# Substitutions in a minibinder against a DUF3303 protein

The target is a bacterial DUF3303 domain-containing protein. Its binding site is mostly helical, with a nonpolar patch bordered by polar and charged side chains.

Target sequence: MDRYLIVSPHTVEECKKAIHQVHALGYITHFDWGCAVGDHTGWAIIEADSEAEALLVVPSFERPKARAVRLKKFSPEEVRGMHAAS

Starting minibinder, 67 residues: LEDLAFKDAEEMRELMRKRGYRLKYVRIDDDGNILEMEFEDDDGRILYFVLKRKDGKWKVVKIEERN

Structure prediction before any mutation:
């Protein structure tokens, strides 16, 4: 299982629909929204086995415009190891 | 399955995952009243569900086995 950043843009007219459908899908508590600053995008970090699986949390009407970016988290130890190797 | 009601799609997804089915597709209609879900097992068996919004929950109203 990997962590994916979901980036799900939509239009201002679609915002209420997107929020309601994310809630019906069961993921409203995972999403953050840019609507208050005029960036009509939902973002979430989702654990999944693939990009396609991660994107299923996005409402179908906007899913074709969405992206799932596989993430890597670095620990302080990993960063220190990078410096030491040189 | 036809007597079950779900809070949201993730609740049904979890039930089906325990039965060996992975979610392959999900859609909610524009009015927010119809939920379609398609599942596949390791043998390629496909189950298609239609759920209807009723009393704040999603109730299964159709089950179809596909290829």
């Amino acid at each position: 299982m990997d962590r994916y950043l979901i980036v799900s843009p939509h239009t201002v007219e679609e915002c209420k629909k997107a929020i309601h459908q994310v809630h019906a899908l069961g993921y409203i508590t995972h999403f953050d929204w840019g609507c208050a600053v005029g960036d009509h995008t939902g973002w979430a970090i989702i654990e999944a086995d693939s990009e396609a699986e991660a994107l299923l949390v996005v409402p179908s009407f906007e899913r074709p415009k969405a992206r799932a970016v596989r993430l890597k988290k670095f620990s302080p130890e990993e960063v220190r190891g990078m410096h030491a190797a040189s | 399955l036809e007597d079950l009601a779900f809070k949201d799609a993730e609740e049904m997804r979890e039930l089906m995952r325990k039965r060996g089915y992975r979610l392959k597709y999900v859609r909610i209609d524009d009015d927010g009243n119809i939920l379609e879900m398609e599942f596949e097992d390791d043998d390629g068996r496909i189950l298609y569900f239609v759920l209807k919004r009723k009393d704040g929950k999603w109730k299964v109203v159709k089950i179809e086995e596909r290829n």

The patch comprises target Ala24, Leu25 and Leu56. The binder meets it with the start of its first helix, at Ala9 and Glu10, and with Leu23, Val26 and Ile28 of its first strand. Binder Arg13 and Asp30 form salt bridges with target Glu53 and Lys17, respectively.

All structures and effects described here come from computation, not from experiment. Each variant is made from the best design so far, called the template, and compared with it.

## 1. Ala9Ser

What follows when Ala9Ser adds a hydroxyl at the start of the binder's first helix?

The variant comes out far behind in the prediction. Ala9 rests against target Leu25 and makes a backbone hydrogen bond with target Ala24, whereas the serine variant cannot be placed reliably. Burying a polar group against leucine is probably costly.

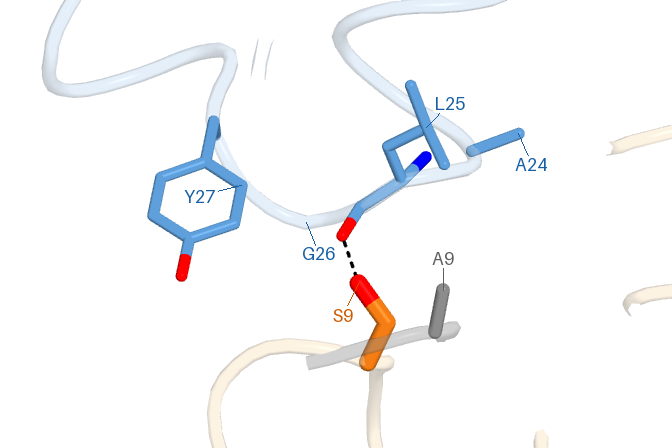
Ala9Ser, with the old side chain gray, the new one orange, and target Ala24, Leu25, Gly26 and Tyr27 blue. Here and below, any dashes link polar atoms that lie close in one sampled model; the text counts only contacts that most of the models share.

## 2. Arg13Gln and Arg27Glu

How does the binder fare with Arg13Gln in the first helix and Arg27Glu in the first strand?

The pair is predicted to be very damaging. Gln13 hydrogen-bonds to target Tyr27 and Glu53 in place of arginine's salt bridge, while Glu27 hydrogen-bonds to target Ser60, which Arg27 lay against. Binder Arg17 takes up a bridge to Glu53, but Ala9 switches its backbone bond from target Ala24 to Leu25, and binder Val26 leaves Leu25. The new polar contacts apparently cannot offset this disturbance, though neither substitution can be blamed alone.

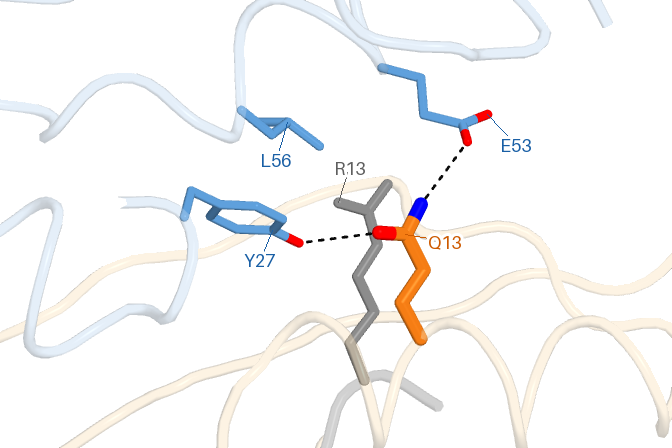
Arg13Gln with target Tyr27, Glu53 and Leu56.

## 3. Arg13Tyr

What does an aromatic ring do at the same helix position, in Arg13Tyr?

It puts the variant far behind in the prediction, with no dependable binding arrangement. Tyrosine cannot reproduce the salt bridge to target Glu53, which suggests that arginine's charge and flexible reach matter here.

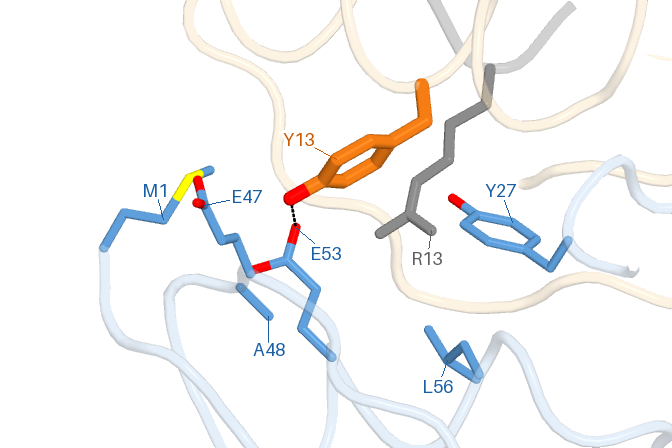
Arg13Tyr with target residues including Tyr27, Glu53 and Leu56.

## 4. Asp8Asn and Ile28Val

Asp8Asn neutralizes a loop residue just before the first helix, and Ile28Val shortens a first-strand side chain. What is their joint effect?

This variant comes out ahead in the prediction and becomes the template. Asn8 stays against target Gly26 but gives up Ala24. Val28 retains isoleucine's packing with target Gln21, Ala24 and Leu25 and adds a hydrogen bond from its backbone to Gln21, while binder Asp30 gains packing against target Lys17. The smaller valine may let the strand settle closer, but the two substitutions' contributions cannot be separated.

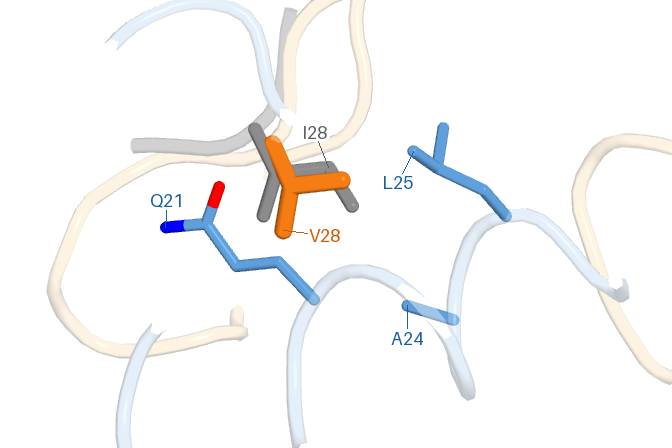
Ile28Val with target Gln21, Ala24 and Leu25.

## 5. Ala9Phe

How does a large nonpolar group, introduced by Ala9Phe, suit the start of the helix?

The prediction finds it severely damaging. Phe9 touches target Leu25, Tyr27 and Val57, but alanine's backbone bond to target Ala24 disappears. Binder Glu10 and Val28 also lose their backbone bonds to the target, and Val26 loses its packing with Leu25. The ring seems to wedge the surfaces apart.

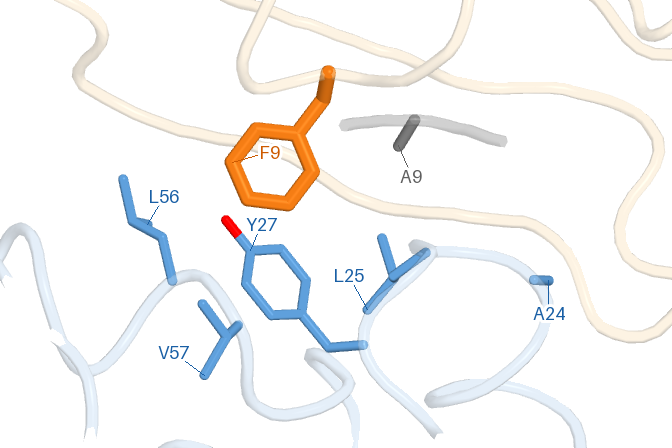
Ala9Phe among target Ala24, Leu25, Tyr27, Leu56 and Val57.

## 6. Leu23Gly and Asp30Tyr

What happens with Leu23Gly in the first strand and Asp30Tyr in the following loop?

The design falls far behind in the prediction and has no trustworthy placement. Glycine removes the side chain that covered target Leu56, and tyrosine removes the charge that paired with target Lys17. Either loss could be responsible.

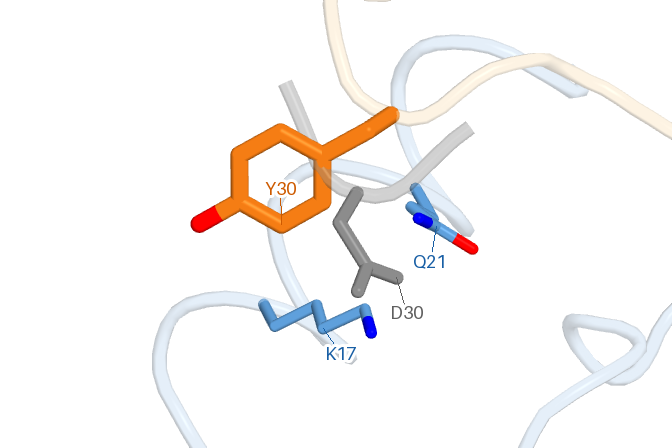
Asp30Tyr beside target Lys17 and Gln21.

## 7. Ala9Leu and Leu23His

Where does a variant carrying Ala9Leu in the helix and Leu23His in the strand stand?

It trails the template by a wide margin in the prediction. His23 preserves the contact with target Leu56, but Leu9 lies against target Tyr27 instead of engaging Ala24 and Leu25. Binder Asn8 leaves target Gly26, and the backbone bonds of binder Glu10 and Val28 vanish. New links from binder Arg13 to target Tyr27, and from Arg17 to target Asp49 and Glu53, do not compensate. The resemblance to Ala9Phe points to crowding at position 9, although histidine may contribute.

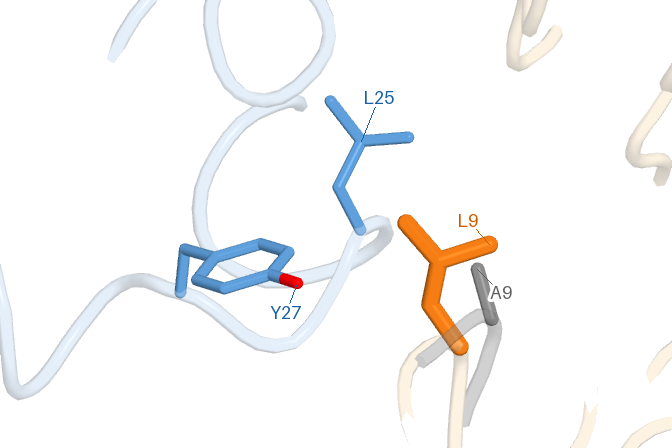
Ala9Leu near target Leu25 and Tyr27, with the old binder laid onto the new pose.

## 8. Asn8Ile and Trp58Met

What comes of combining Asn8Ile in the loop with Trp58Met in the fourth strand?

Together they are predicted to be highly damaging, and the binder's position becomes uncertain. In the template, Asn8 touches target Gly26 and Trp58 touches target Ala24. Branched isoleucine may fit poorly at the entrance to the helix, or methionine may fail to replace tryptophan's broad surface.

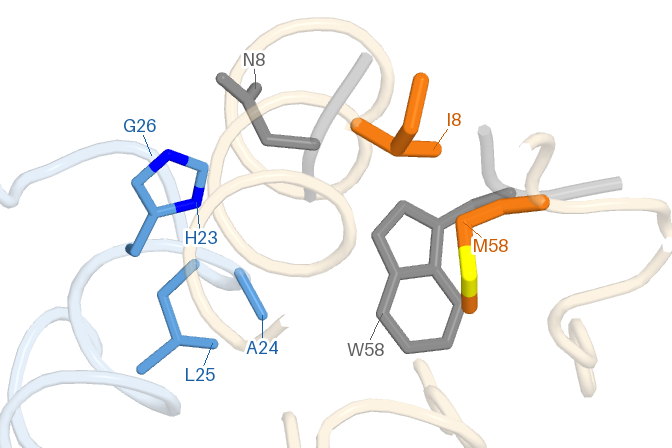
Asn8Ile and Trp58Met laid onto the template's pose, with target His23, Ala24, Leu25 and Gly26.

## 9. Ala9Tyr and Glu10Trp

How do neighboring aromatic substitutions, Ala9Tyr and Glu10Trp, affect the helix's fit?

The variant lands far behind in the prediction, and the binder shifts. Tyr9 packs with target Leu25, Tyr27 and Val57 and hydrogen-bonds to the backbone of Leu56 and Val57, while Trp10 reaches target Tyr27, Ile46 and Glu47. Yet both positions lose their original backbone bonds, and binder Val26, Arg27 and Val28 each lose an interaction. Bulk appears to buy new contacts at the expense of the close fit.

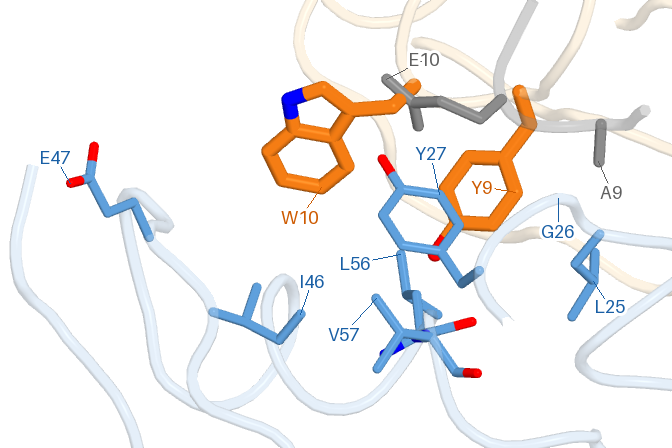
Ala9Tyr and Glu10Trp with target residues including Leu25, Tyr27, Ile46 and Val57.

## 10. Asn8Met and Arg13Asn

What is the result of Asn8Met in the loop together with Arg13Asn in the helix?

Heavy damage is predicted, and no convincing complex emerges. Asparagine is short and neutral, so it cannot replace arginine's bridge to target Glu53. That reading agrees with the earlier substitutions at position 13, although methionine could also upset the contact with target Gly26.

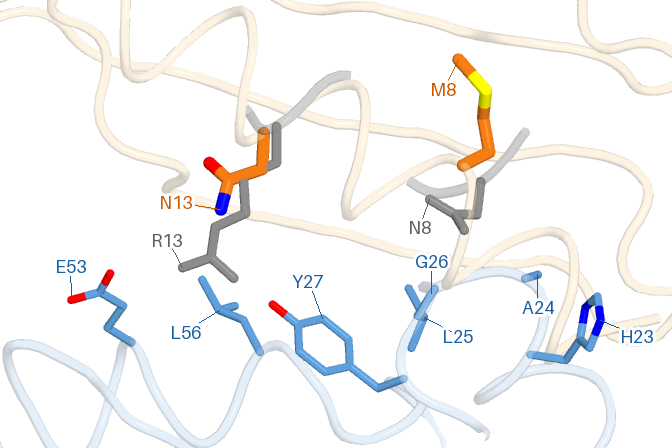
Asn8Met and Arg13Asn laid onto the template's pose, near target Gly26, Tyr27 and Glu53.

## 11. Asn8Arg and Asp30Glu

How do two longer loop side chains, from Asn8Arg and Asp30Glu, compare with the template?

They come out far behind in the prediction, leaving the binding geometry unresolved. Glutamate keeps the charge that paired with target Lys17 but changes its reach, and arginine brings bulk and charge to the contact with target Gly26. Arginine is the more drastic change, but its effect is not isolated.

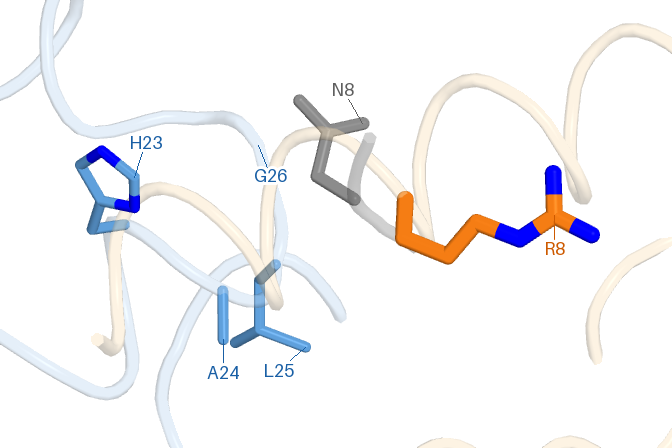
Asn8Arg laid onto the template's pose, with target His23, Ala24, Leu25 and Gly26.

## 12. Asp43Glu

What does lengthening another acidic loop residue, through Asp43Glu, do?

The substitution is predicted to be tolerated, finishing about level, and is not carried forward. Neither side chain makes a lasting target contact, which probably explains the indifference.

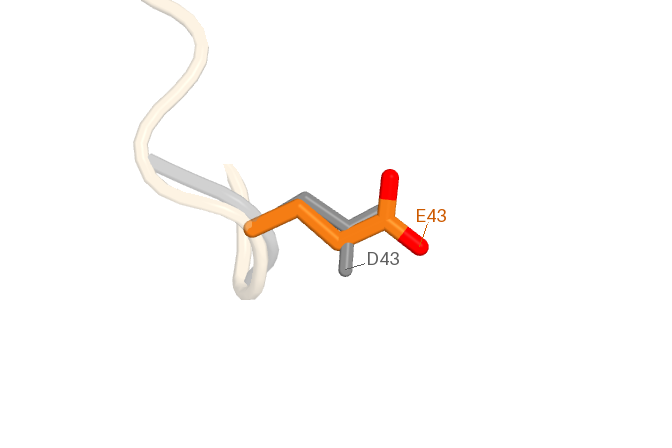
Asp43Glu, with no target residue close enough to be drawn.

## 13. Lys24Leu and Tyr25Leu

How does the first strand respond to Lys24Leu and Tyr25Leu?

The variant comes out behind in the prediction. Position 24 only grazes target Leu56, before and after. Tyr25 brushes target Leu56, Ser60 and Arg63, whereas Leu25 has no persistent contact. Such faint contacts do not clearly explain the decline.

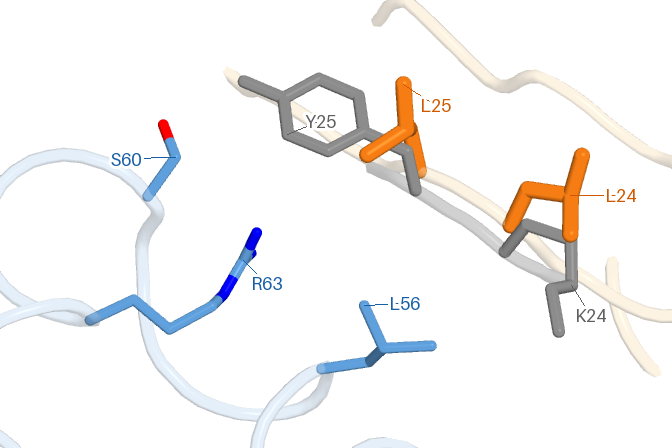
Lys24Leu and Tyr25Leu with target Leu56, Ser60 and Arg63.

## 14. Glu10Arg

What follows from reversing a charge near the start of the helix with Glu10Arg?

It is predicted to be advantageous, and this variant becomes the template. Arg10 keeps the backbone bond to target Leu25 and the packing with Tyr27, trading glutamate's hydrogen bond to Tyr27 for contact with Gly26. Binder Arg13 adds a bond to the backbone of target Glu53, and binder Arg17 bridges to target Asp49 and Glu53. In exchange, binder Asp29 loses its bond to target Gln21, and Asp30 its packing with target Lys17. A more positive helix plausibly sits better beside the target's acidic residues.

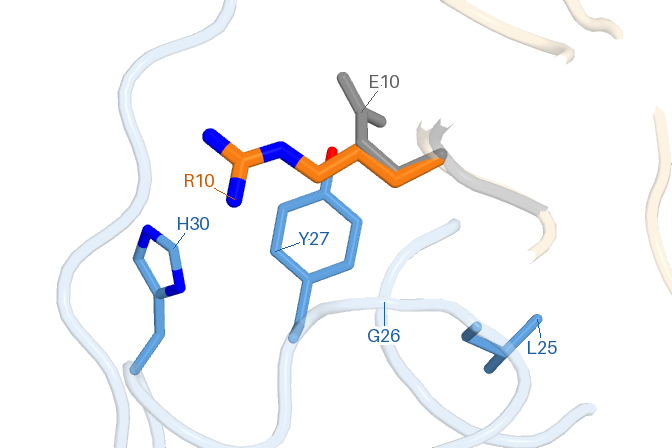
Glu10Arg with target Leu25, Gly26, Tyr27 and His30.

## 15. Tyr25Asp

What is the effect of placing an acid in the first strand with Tyr25Asp?

The prediction is essentially a tie, so the template stays. Tyr25 only skims target Leu56 and Arg63, whereas Asp25 forms a salt bridge with Arg63. Binder Asp29 regains its bond to target Gln21, but Arg13 loses its bond to the backbone of target Glu53. The gains and losses may cancel.

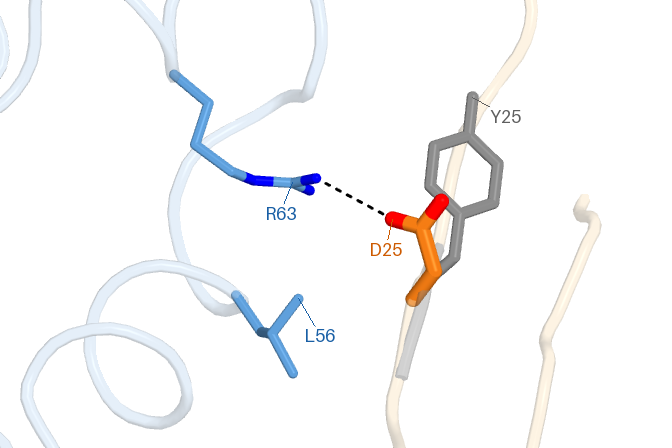
Tyr25Asp with target Leu56 and Arg63.

## 16. Leu15Val and Tyr25Asp

What happens when Tyr25Asp is joined by Leu15Val in the first helix?

The pair is predicted to be tolerated, with no clear gain, and is not kept. Neither leucine nor valine at position 15 steadily touches the target. The contact changes of the previous variant recur, and binder Arg17 also loses its bridges to target Asp49 and Glu53. Those bridges therefore seem dispensable, at least in this setting.

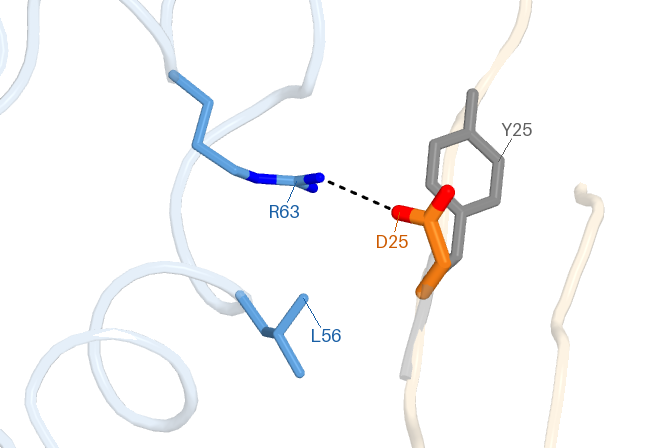
Tyr25Asp in the double variant, with target Leu56 and Arg63.

## 17. Asn8Ile and Ala9Trp

How do Asn8Ile and Ala9Trp fare where the loop enters the helix?

They leave the variant far behind in the prediction, without a credible docked structure. Tryptophan probably cannot fit where alanine nestles against target Ala24 and Leu25, and isoleucine may also disturb the contact with target Gly26.

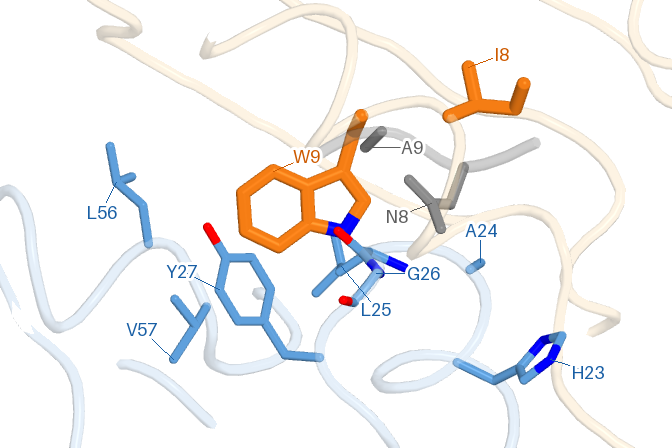
Asn8Ile and Ala9Trp laid onto the template's pose, near target Ala24, Leu25, Gly26 and Tyr27.

## What this target wants from a binder

The best design is variant 14, which carries Asp8Asn, Glu10Arg and Ile28Val. It comes out far ahead of the starting design in the prediction, and its interface is modelled with confidence.

Final sequence: LEDLAFKNAREMRELMRKRGYRLKYVRVDDDGNILEMEFEDDDGRILYFVLKRKDGKWKVVKIEERN

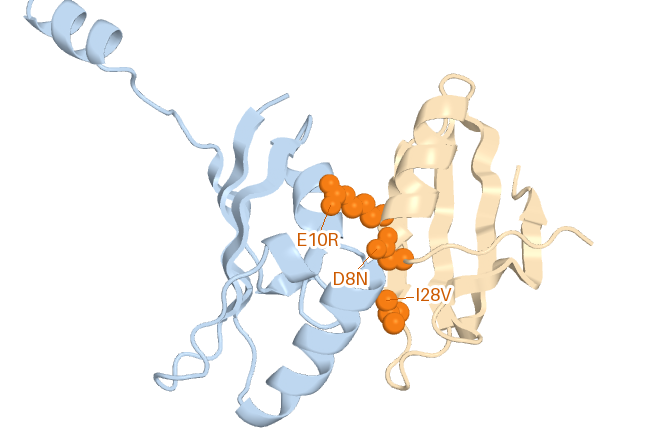
The final complex, with the target pale blue, the binder pale orange, and the side chains that differ from the start as orange spheres.

The predictions favor a helix that approaches closely enough for binder positions 9 and 10 to bond, backbone to backbone, with target Ala24 and Leu25. Small, nonpolar alanine suits position 9. Arginine is favored at position 10, against target Gly26 and Tyr27, and at position 13, opposite target Glu53.

Along the strand, the favored design covers the nonpolar patch with Leu23, Val26 and Val28. Its loops offer compact Asn8 to target Gly26 and acidic Asp30 to target Lys17. These preferences are less certain, since Val26 is never varied and the others change only in pairs. Positions 15 and 43 tolerate the conservative substitutions tried, and position 25 accepts aspartate.

The predictions argue against a hydroxyl or added bulk at position 9 and against removing the charge at position 13. More tentatively, they disfavor larger side chains at position 8. Extra contacts are not expected to strengthen binding when they cost the close backbone fit.